# Refining a minibinder against an archaeal PIN domain protein

The target is a PIN domain-containing protein from Archaea, and the sequence used here may represent a single domain of it. Its site is mostly helical, with some loop, and mixes nonpolar side chains with charged ones, chiefly lysine and arginine.

Target sequence: MSESRRREWLVIPDTNFLLVPGQFGVDIIDELHRILDVKFKVVVPNVVLDELNIIERKSWRRDLMAVKMAKKLAERFETVKIGRFGERPIDDHILDFAVKNERVIVCTNDKGLKKRLRERGIPVVHLRSKKILELEGMVE

The starting design is a 68-residue minibinder that meets this site with its second and third helices.

Starting sequence: DRAEAERLARELEAEIDRRGALDPDEYYDVGNEWFDARPLSASLWHAVQELFLALVDEGEARLRREAQ

Folding the sequences together gives this model.
């Protein structure tokens, strides 16, 4: 077994990725275990939690249900501080964190952020067909 | 599964009736409390939510008819 597979990877979801379980009924944790064969830990950036709180205040009815589920899911994970909310776009904070650290996987459905991450060799997980997660890049 | 989602949706409908919810905001208040109290899988949660949304639509339609 390679040394890379024994080292813990950090899995960083963006805000919209945390909304996926409530929006589409996809268990993202089960899916991560299915597609990743390395040791990993999901860690939620502080700026993502701040954005969820903002979205919650603006949401009602169905959208509020999805946000409440996303926040409940996020409570299961460790938080990492990667910047100050509002200082820069959240995508820039996530990219900077992923570039500065080894063994980071980013979960995002945003094609622009995915492109920026992949150009830097950072593996990306995204939702496909509203049903399953897919990994782009090498996780070894 | 589908049968479990339908069973849970009937429990939620009974709670809506017990609480006397009439308009959509009251339905969503009951629904949010009901879902928050239960450890459901994402797929089961979503299936029950779809059935709940149908109940909201029925309740809204009833309310409109009664207002005429």
């Amino acid at each position: 077994m390679s040394e890379s597979r024994r080292r813990e990877w950090l899995v960083i979801p963006d805000t919209n990725f945390l909304l996926v379980p409530g929006q589409f009924g996809v268990d993202i944790i089960d899916e991560l275990h299915r597609i990743l064969d390395v040791k990993f830990k999901v860690v939620v950036p502080n700026v993502v939690l701040d954005e969820l709180n903002i979205i919650e205040r603006k949401s009602w009815r169905r959208d509020l249900m999805a946000v409440k589920m996303a926040k409940k899911l996020a409570e299961r994970f460790e938080t990492v501080k990667i910047g100050r909310f509002g200082e820069r776009p959240i995508d820039d904070h996530i990219l900077d964190f992923a570039v500065k650290n080894e063994r980071v996987i980013v979960c995002t459905n945003d094609k622009g952020l995915k492109k920026r991450l992949r150009e830097r060799g950072i593996p990306v997980v995204h939702l496909r067909s509203k049903k399953i997660l897919e990994l782009e890049g090498m996780v070894e | 599964d589908r049968a479990e989602a339908e069973r849970l949706a009937r429990e939620l409908e009974a709670e809506i009736d017990r609480r006397g919810a009439l308009d959509p905001d009251e339905y969503y208040d009951v629904g949010n409390e009901w879902f928050d109290a239960r450890p459901l899988s994402a797929s089961l949660w979503h299936a029950v939510q779809e059935l709940f949304l149908a109940l909201v639509d029925e309740g809204e339609a009833r309310l409109r008819r009664e207002a005429q």

All structures and binding effects described here come from computation, not from experiment. Each variant is made from the current lead, the best design so far, and is compared with it.

## 1. Y28->E

Binder Y28, on helix 2, rests against target R61 and M65. With Y28->E, the binder is predicted to bind far less readily. No reliable pose emerges, so the new contacts are unknown, but glutamate probably cannot replace the broad packing surface of the ring. The starting design remains the current lead.

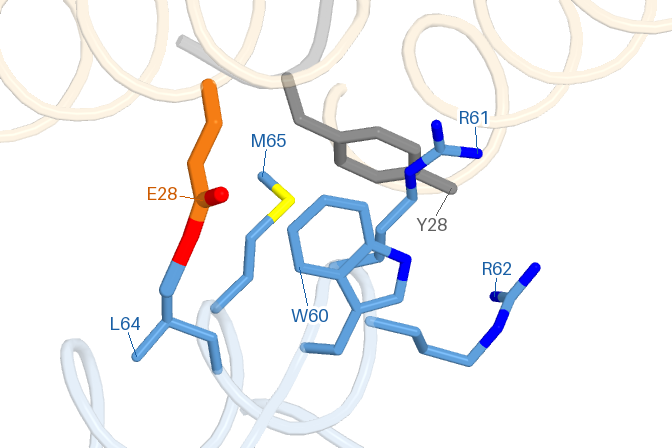
Y28->E, with the old side chain in gray, the new one in orange, and target W60, R61, R62, L64 and M65 in blue. Throughout, dashed lines are the polar contacts of just the one model drawn; only those that persist from model to model count as bonds in the text.

## 2. Y28->Q

Y28->Q swaps the same ring, beside target R61 and M65, for a neutral amide. This variant should bind less avidly than the current lead, and its placement is again uncertain. Since charged and neutral replacements both fall short, the loss of the ring is the likely common cause. Y28 stays.

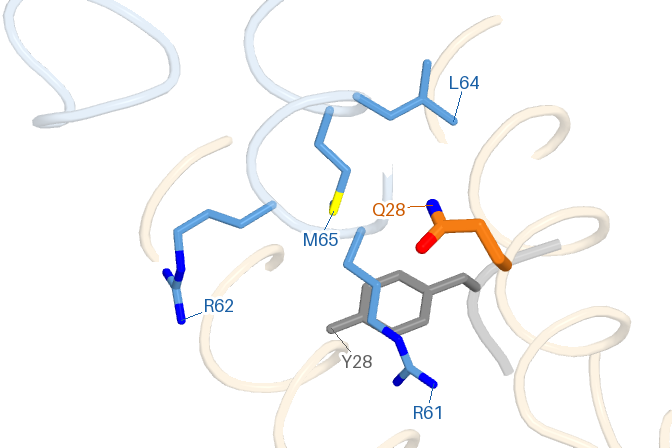
Y28->Q beside target R61, R62, L64 and M65.

## 3. H46->F

Binder H46, on helix 3, touches target F24 and G25. The H46->F variant's predicted affinity increases greatly, making it the current lead. The binder shifts, and F46 lies against target P21, G25, V26, D27 and M69. A nonpolar ring probably suits this largely nonpolar patch better than histidine does.

Elsewhere, binder Y28 reaches target R62, and binder D25 and D29 pack against target R61. That arginine loses its contact with binder P24 and its salt bridge to D25, and the backbone hydrogen bond between binder D36 and target K72 disappears.

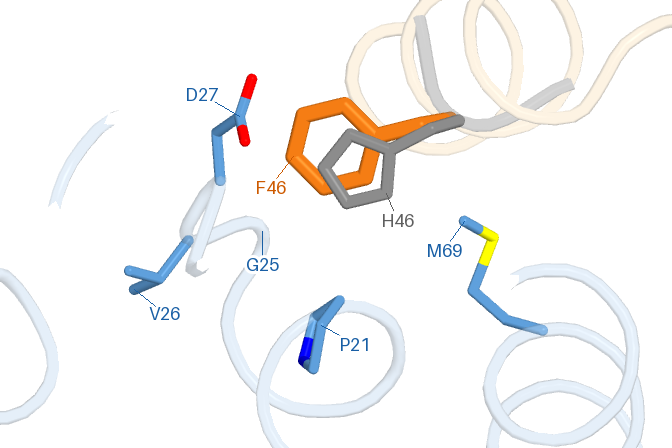
H46->F, with the old binder laid onto the new pose, near target P21, G25, V26, D27 and M69.

## 4. W45->F

In the shifted pose, binder W45 lies along target K68, M69 and K72. After W45->F, the binder is expected to bind about as before. F45 keeps the same partners, suggesting that a smaller ring suffices. Neighboring F46 trades target P21, G25 and V26 for K72 and L73. The current lead is unchanged.

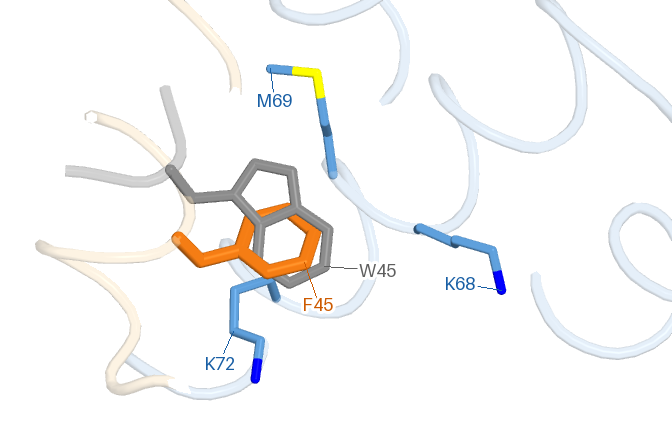
W45->F with target K68, M69 and K72.

## 5. N32->K

Binder N32, on helix 2, hydrogen-bonds to the backbone of target R61 and touches L64 and M65. The binder with N32->K should bind far less avidly than the current lead, and it cannot be placed with confidence. Lysine is probably too long to preserve that bond, and it brings positive charge close to target R61 and K68. N32 stays.

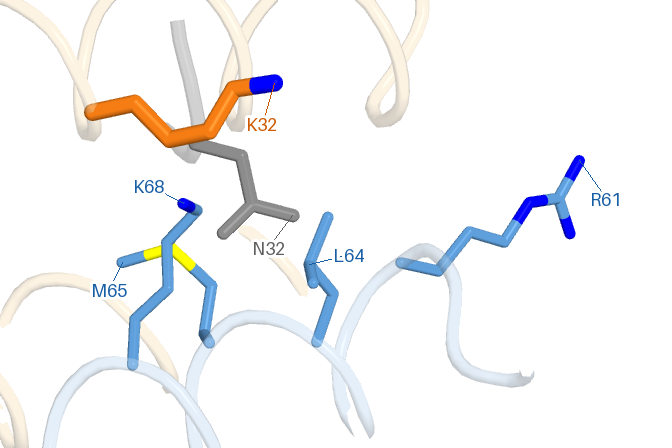
N32->K among target R61, L64, M65 and K68.

## 6. F46->R

Binder F46 covers target P21, G25, V26, D27 and M69. The F46->R variant's computed affinity decreases. Of those partners, R46 retains only M69, while binder D29 and Q49 lose their packing against target R61 and M65, respectively. A flexible, charged side chain seems a poor match for this patch, even with target D27 nearby. The edit is dropped.

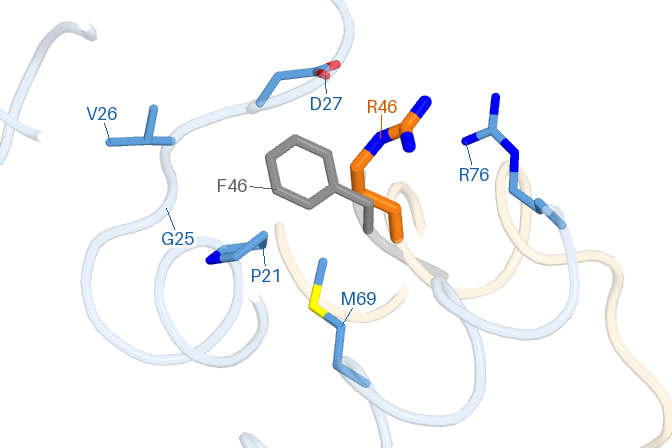
F46->R with target P21, G25, V26, D27, M69 and R76.

## 7. L44->Q

Binder L44, on helix 3, makes no lasting contact with the target. Given L44->Q, the binder is predicted to bind less readily. Q44 makes no lasting contact either, so the interface does not explain the decline. The current lead keeps leucine.

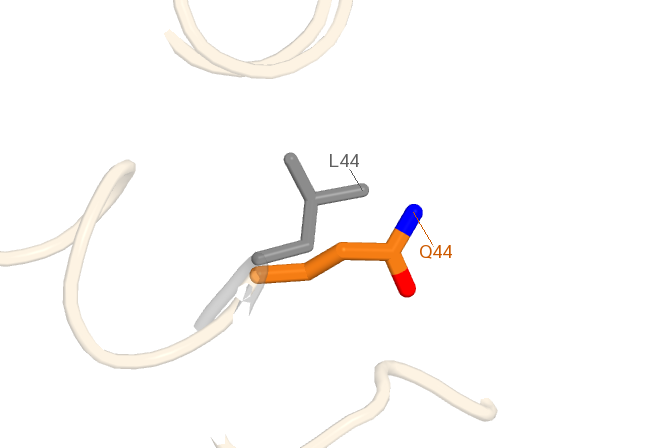
L44->Q, with no target residue close enough to draw.

## 8. F46->W

F46->W enlarges the binder ring that meets target P21, G25, V26, D27 and M69. This variant should bind less avidly than the current lead. W46 holds on to target P21 and M69 but loses the loop from G25 to D27. The bulkier ring probably cannot settle as closely, and F46 stays.

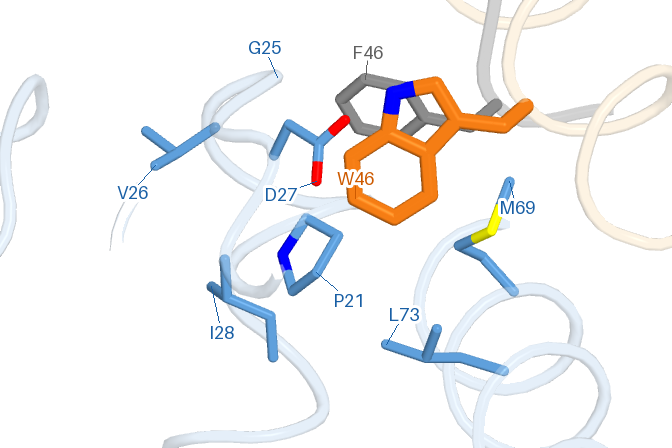
F46->W near target P21, G25, V26, D27, I28, M69 and L73.

## 9. S41->T

Binder S41, in the loop before helix 3, only grazes target K72. The S41->T variant's predicted affinity is essentially maintained. T41 makes the same marginal contact, so its extra methyl group apparently finds little to lean on. The edit is not carried forward.

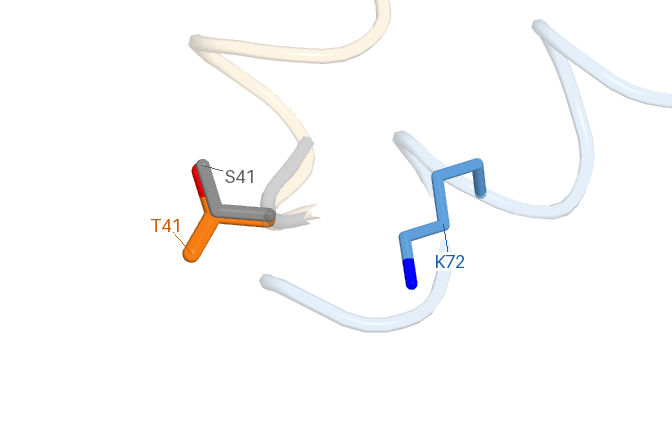
S41->T beside target K72.

## 10. E50->Q

Binder E50, on helix 3, just brushes target G25 in the current lead. With E50->Q, the binder is expected to bind more readily. Q50 now settles against G25. Removing the negative charge may let the side chain approach the loop's backbone oxygens, to which an amide can donate a hydrogen bond. This variant becomes the current lead.

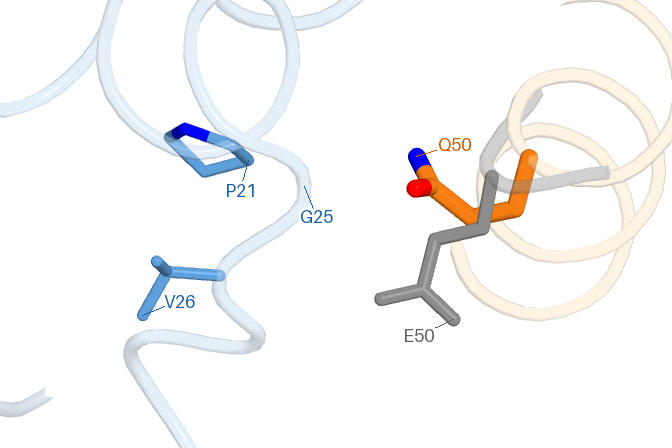
E50->Q with target P21, G25 and V26.

## 11. F46->Y

F46->Y adds a hydroxyl to the binder ring lying on target P21, G25, V26, D27 and M69. The variant should bind far less avidly than the current lead. Y46 loses G25 but keeps the other partners, and it even hydrogen-bonds to the backbone of target D27. These contacts hardly explain so large a drop, though burying the hydroxyl may cost more than the bond repays. F46 stays.

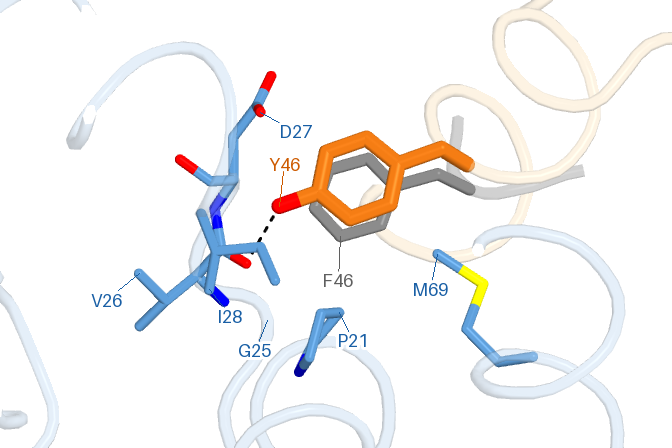
F46->Y among target P21, G25, V26, D27, I28 and M69.

## 12. W45->F, Q49->L and E58->R

These edits all fall on binder helix 3. W45 touches target K68, M69 and K72, Q49 touches target M65 and M69, and E58 has no stable partner on the target. The combined variant's predicted affinity increases, and all three edits enter the current lead.

Binder F45 keeps the tryptophan's partners, L49 adds target G22 to the methionines, and R58 remains unengaged. Binder D36 stops packing against target K68. Leucine plausibly suits the methionine surface, and W45->F alone makes little difference in variant 4, but no variant isolates the source of the gain.

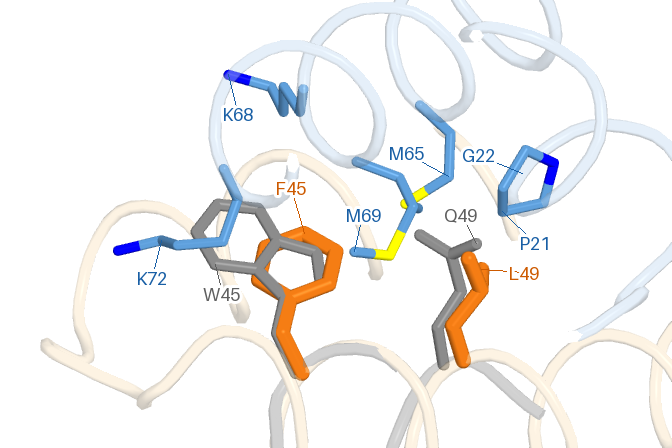
Q49->L and W45->F with target P21, G22, M65, K68, M69 and K72.

## 13. D1->S, L44->Q and G59->L

Binder D1 begins the chain, and L44 and G59 lie on helix 3; none consistently touches the target. With all three edits, the binder is predicted to bind much as before, probably because the new residues also stay off the interface. At target R61, binder D25 gains a salt bridge while D29 loses its packing. None of the edits is kept.

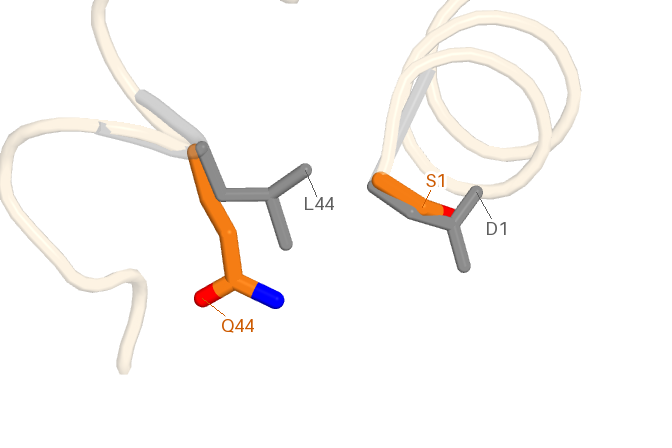
D1->S and L44->Q, with no target residue near enough to show.

## 14. G31->A

Binder G31, on helix 2, makes glancing contact with target M65. The binder with G31->A should bind about as avidly as the current lead. A31 still only skims that methionine, which gains contact with binder F45 and loses it with F52. These changes may offset each other, and G31 stays.

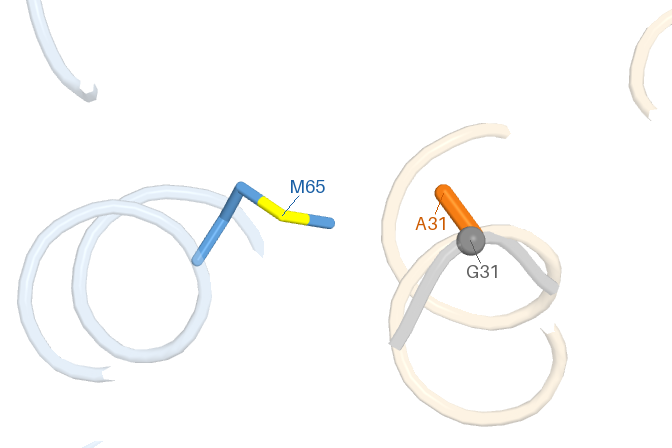
G31->A beside target M65.

## 15. D23->T

Binder D23 sits in a loop without a persistent target contact. The D23->T variant's computed affinity is roughly maintained, and T23 is similarly uninvolved. Binder D25 gains a salt bridge to target R61, perhaps balancing the packing that binder L49 and Q50 lose at target G22 and G25. The edit is set aside.

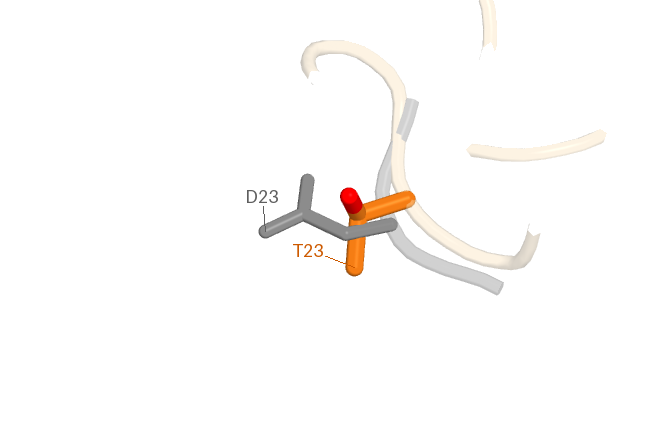
D23->T, with no target residue within drawing range.

## 16. L44->Q

Binder L44 still has no regular partner on the target. With L44->Q alone on the current lead, the binder is expected to bind about as before, and Q44 finds no partner either. The same edit is unfavorable in variant 7, so its effect may depend on the surrounding sequence, although the contacts do not show how. L44 stays.

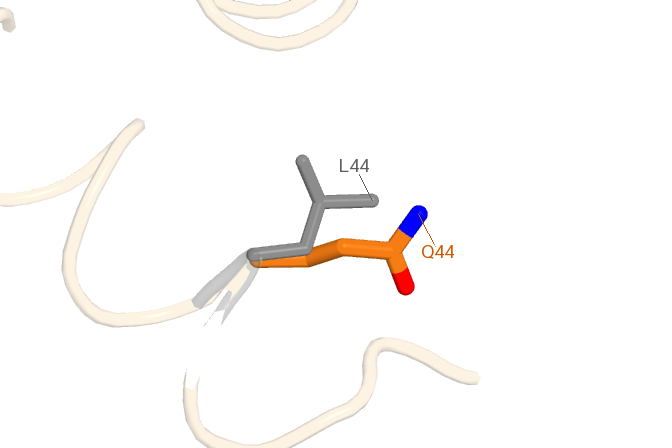
L44->Q, with no target residue close enough to appear.

## 17. D36->P, F46->D and E60->D

Binder D36 and E60 form salt bridges with target K68 and R62, respectively, while F46 covers target P21, G25, V26, D27 and M69. With these edits together, predicted affinity decreases sharply, and no dependable pose results. Proline could distort helix 2, D46 puts charge where a nonpolar ring sits in the lead, and the shorter D60 may not reach its partner. Their effects cannot be separated, and none is kept.

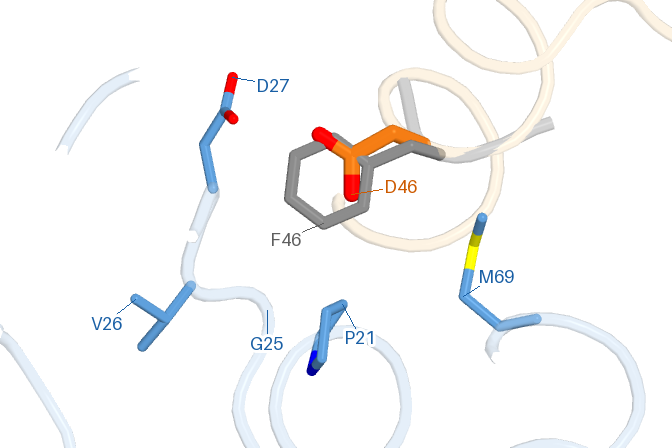
F46->D, with the variant laid onto the earlier design's pose, near target P21, G25, V26, D27 and M69.

## What this target wants from a binder

The best design overall is variant 12, which carries W45->F, H46->F, Q49->L, E50->Q and E58->R. It is predicted to bind far better than the starting design, and its interface is modelled with confidence.

Final sequence: DRAEAERLARELEAEIDRRGALDPDEYYDVGNEWFDARPLSASLFFAVLQLFLALVDRGEARLRREAQ

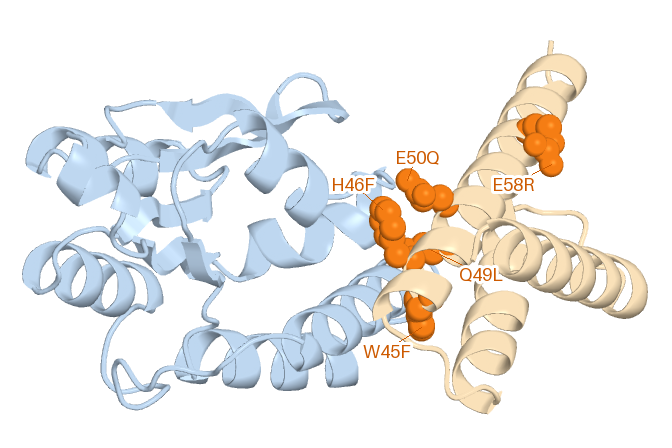
The final complex, with the target in pale blue, the binder in pale orange and the side chains that differ from the start as orange spheres.

On binder helix 3, the predictions favor phenylalanine at position 46, facing target P21, M69 and the loop from G25 to D27. They prefer glutamine to glutamate at position 50, where the final model shows a hydrogen bond to the backbone of target G25. Position 45 accepts phenylalanine or tryptophan. Leucine at 49 fits against target G22, M65 and M69, though it is tested only in combination.

On binder helix 2, they favor an aromatic ring at position 28, against target R61, R62 and M65, and a short amide at 32 that bonds to the target backbone. Binder D29, D36 and E60 pair with target R61, K68 and R62, respectively, but their individual worth is untested.

The predictions argue against glutamate or glutamine at binder position 28, lysine at 32, and more polar, charged or bulkier side chains at 46. Edits at the fringe of the interface or away from it show no predicted benefit on their own.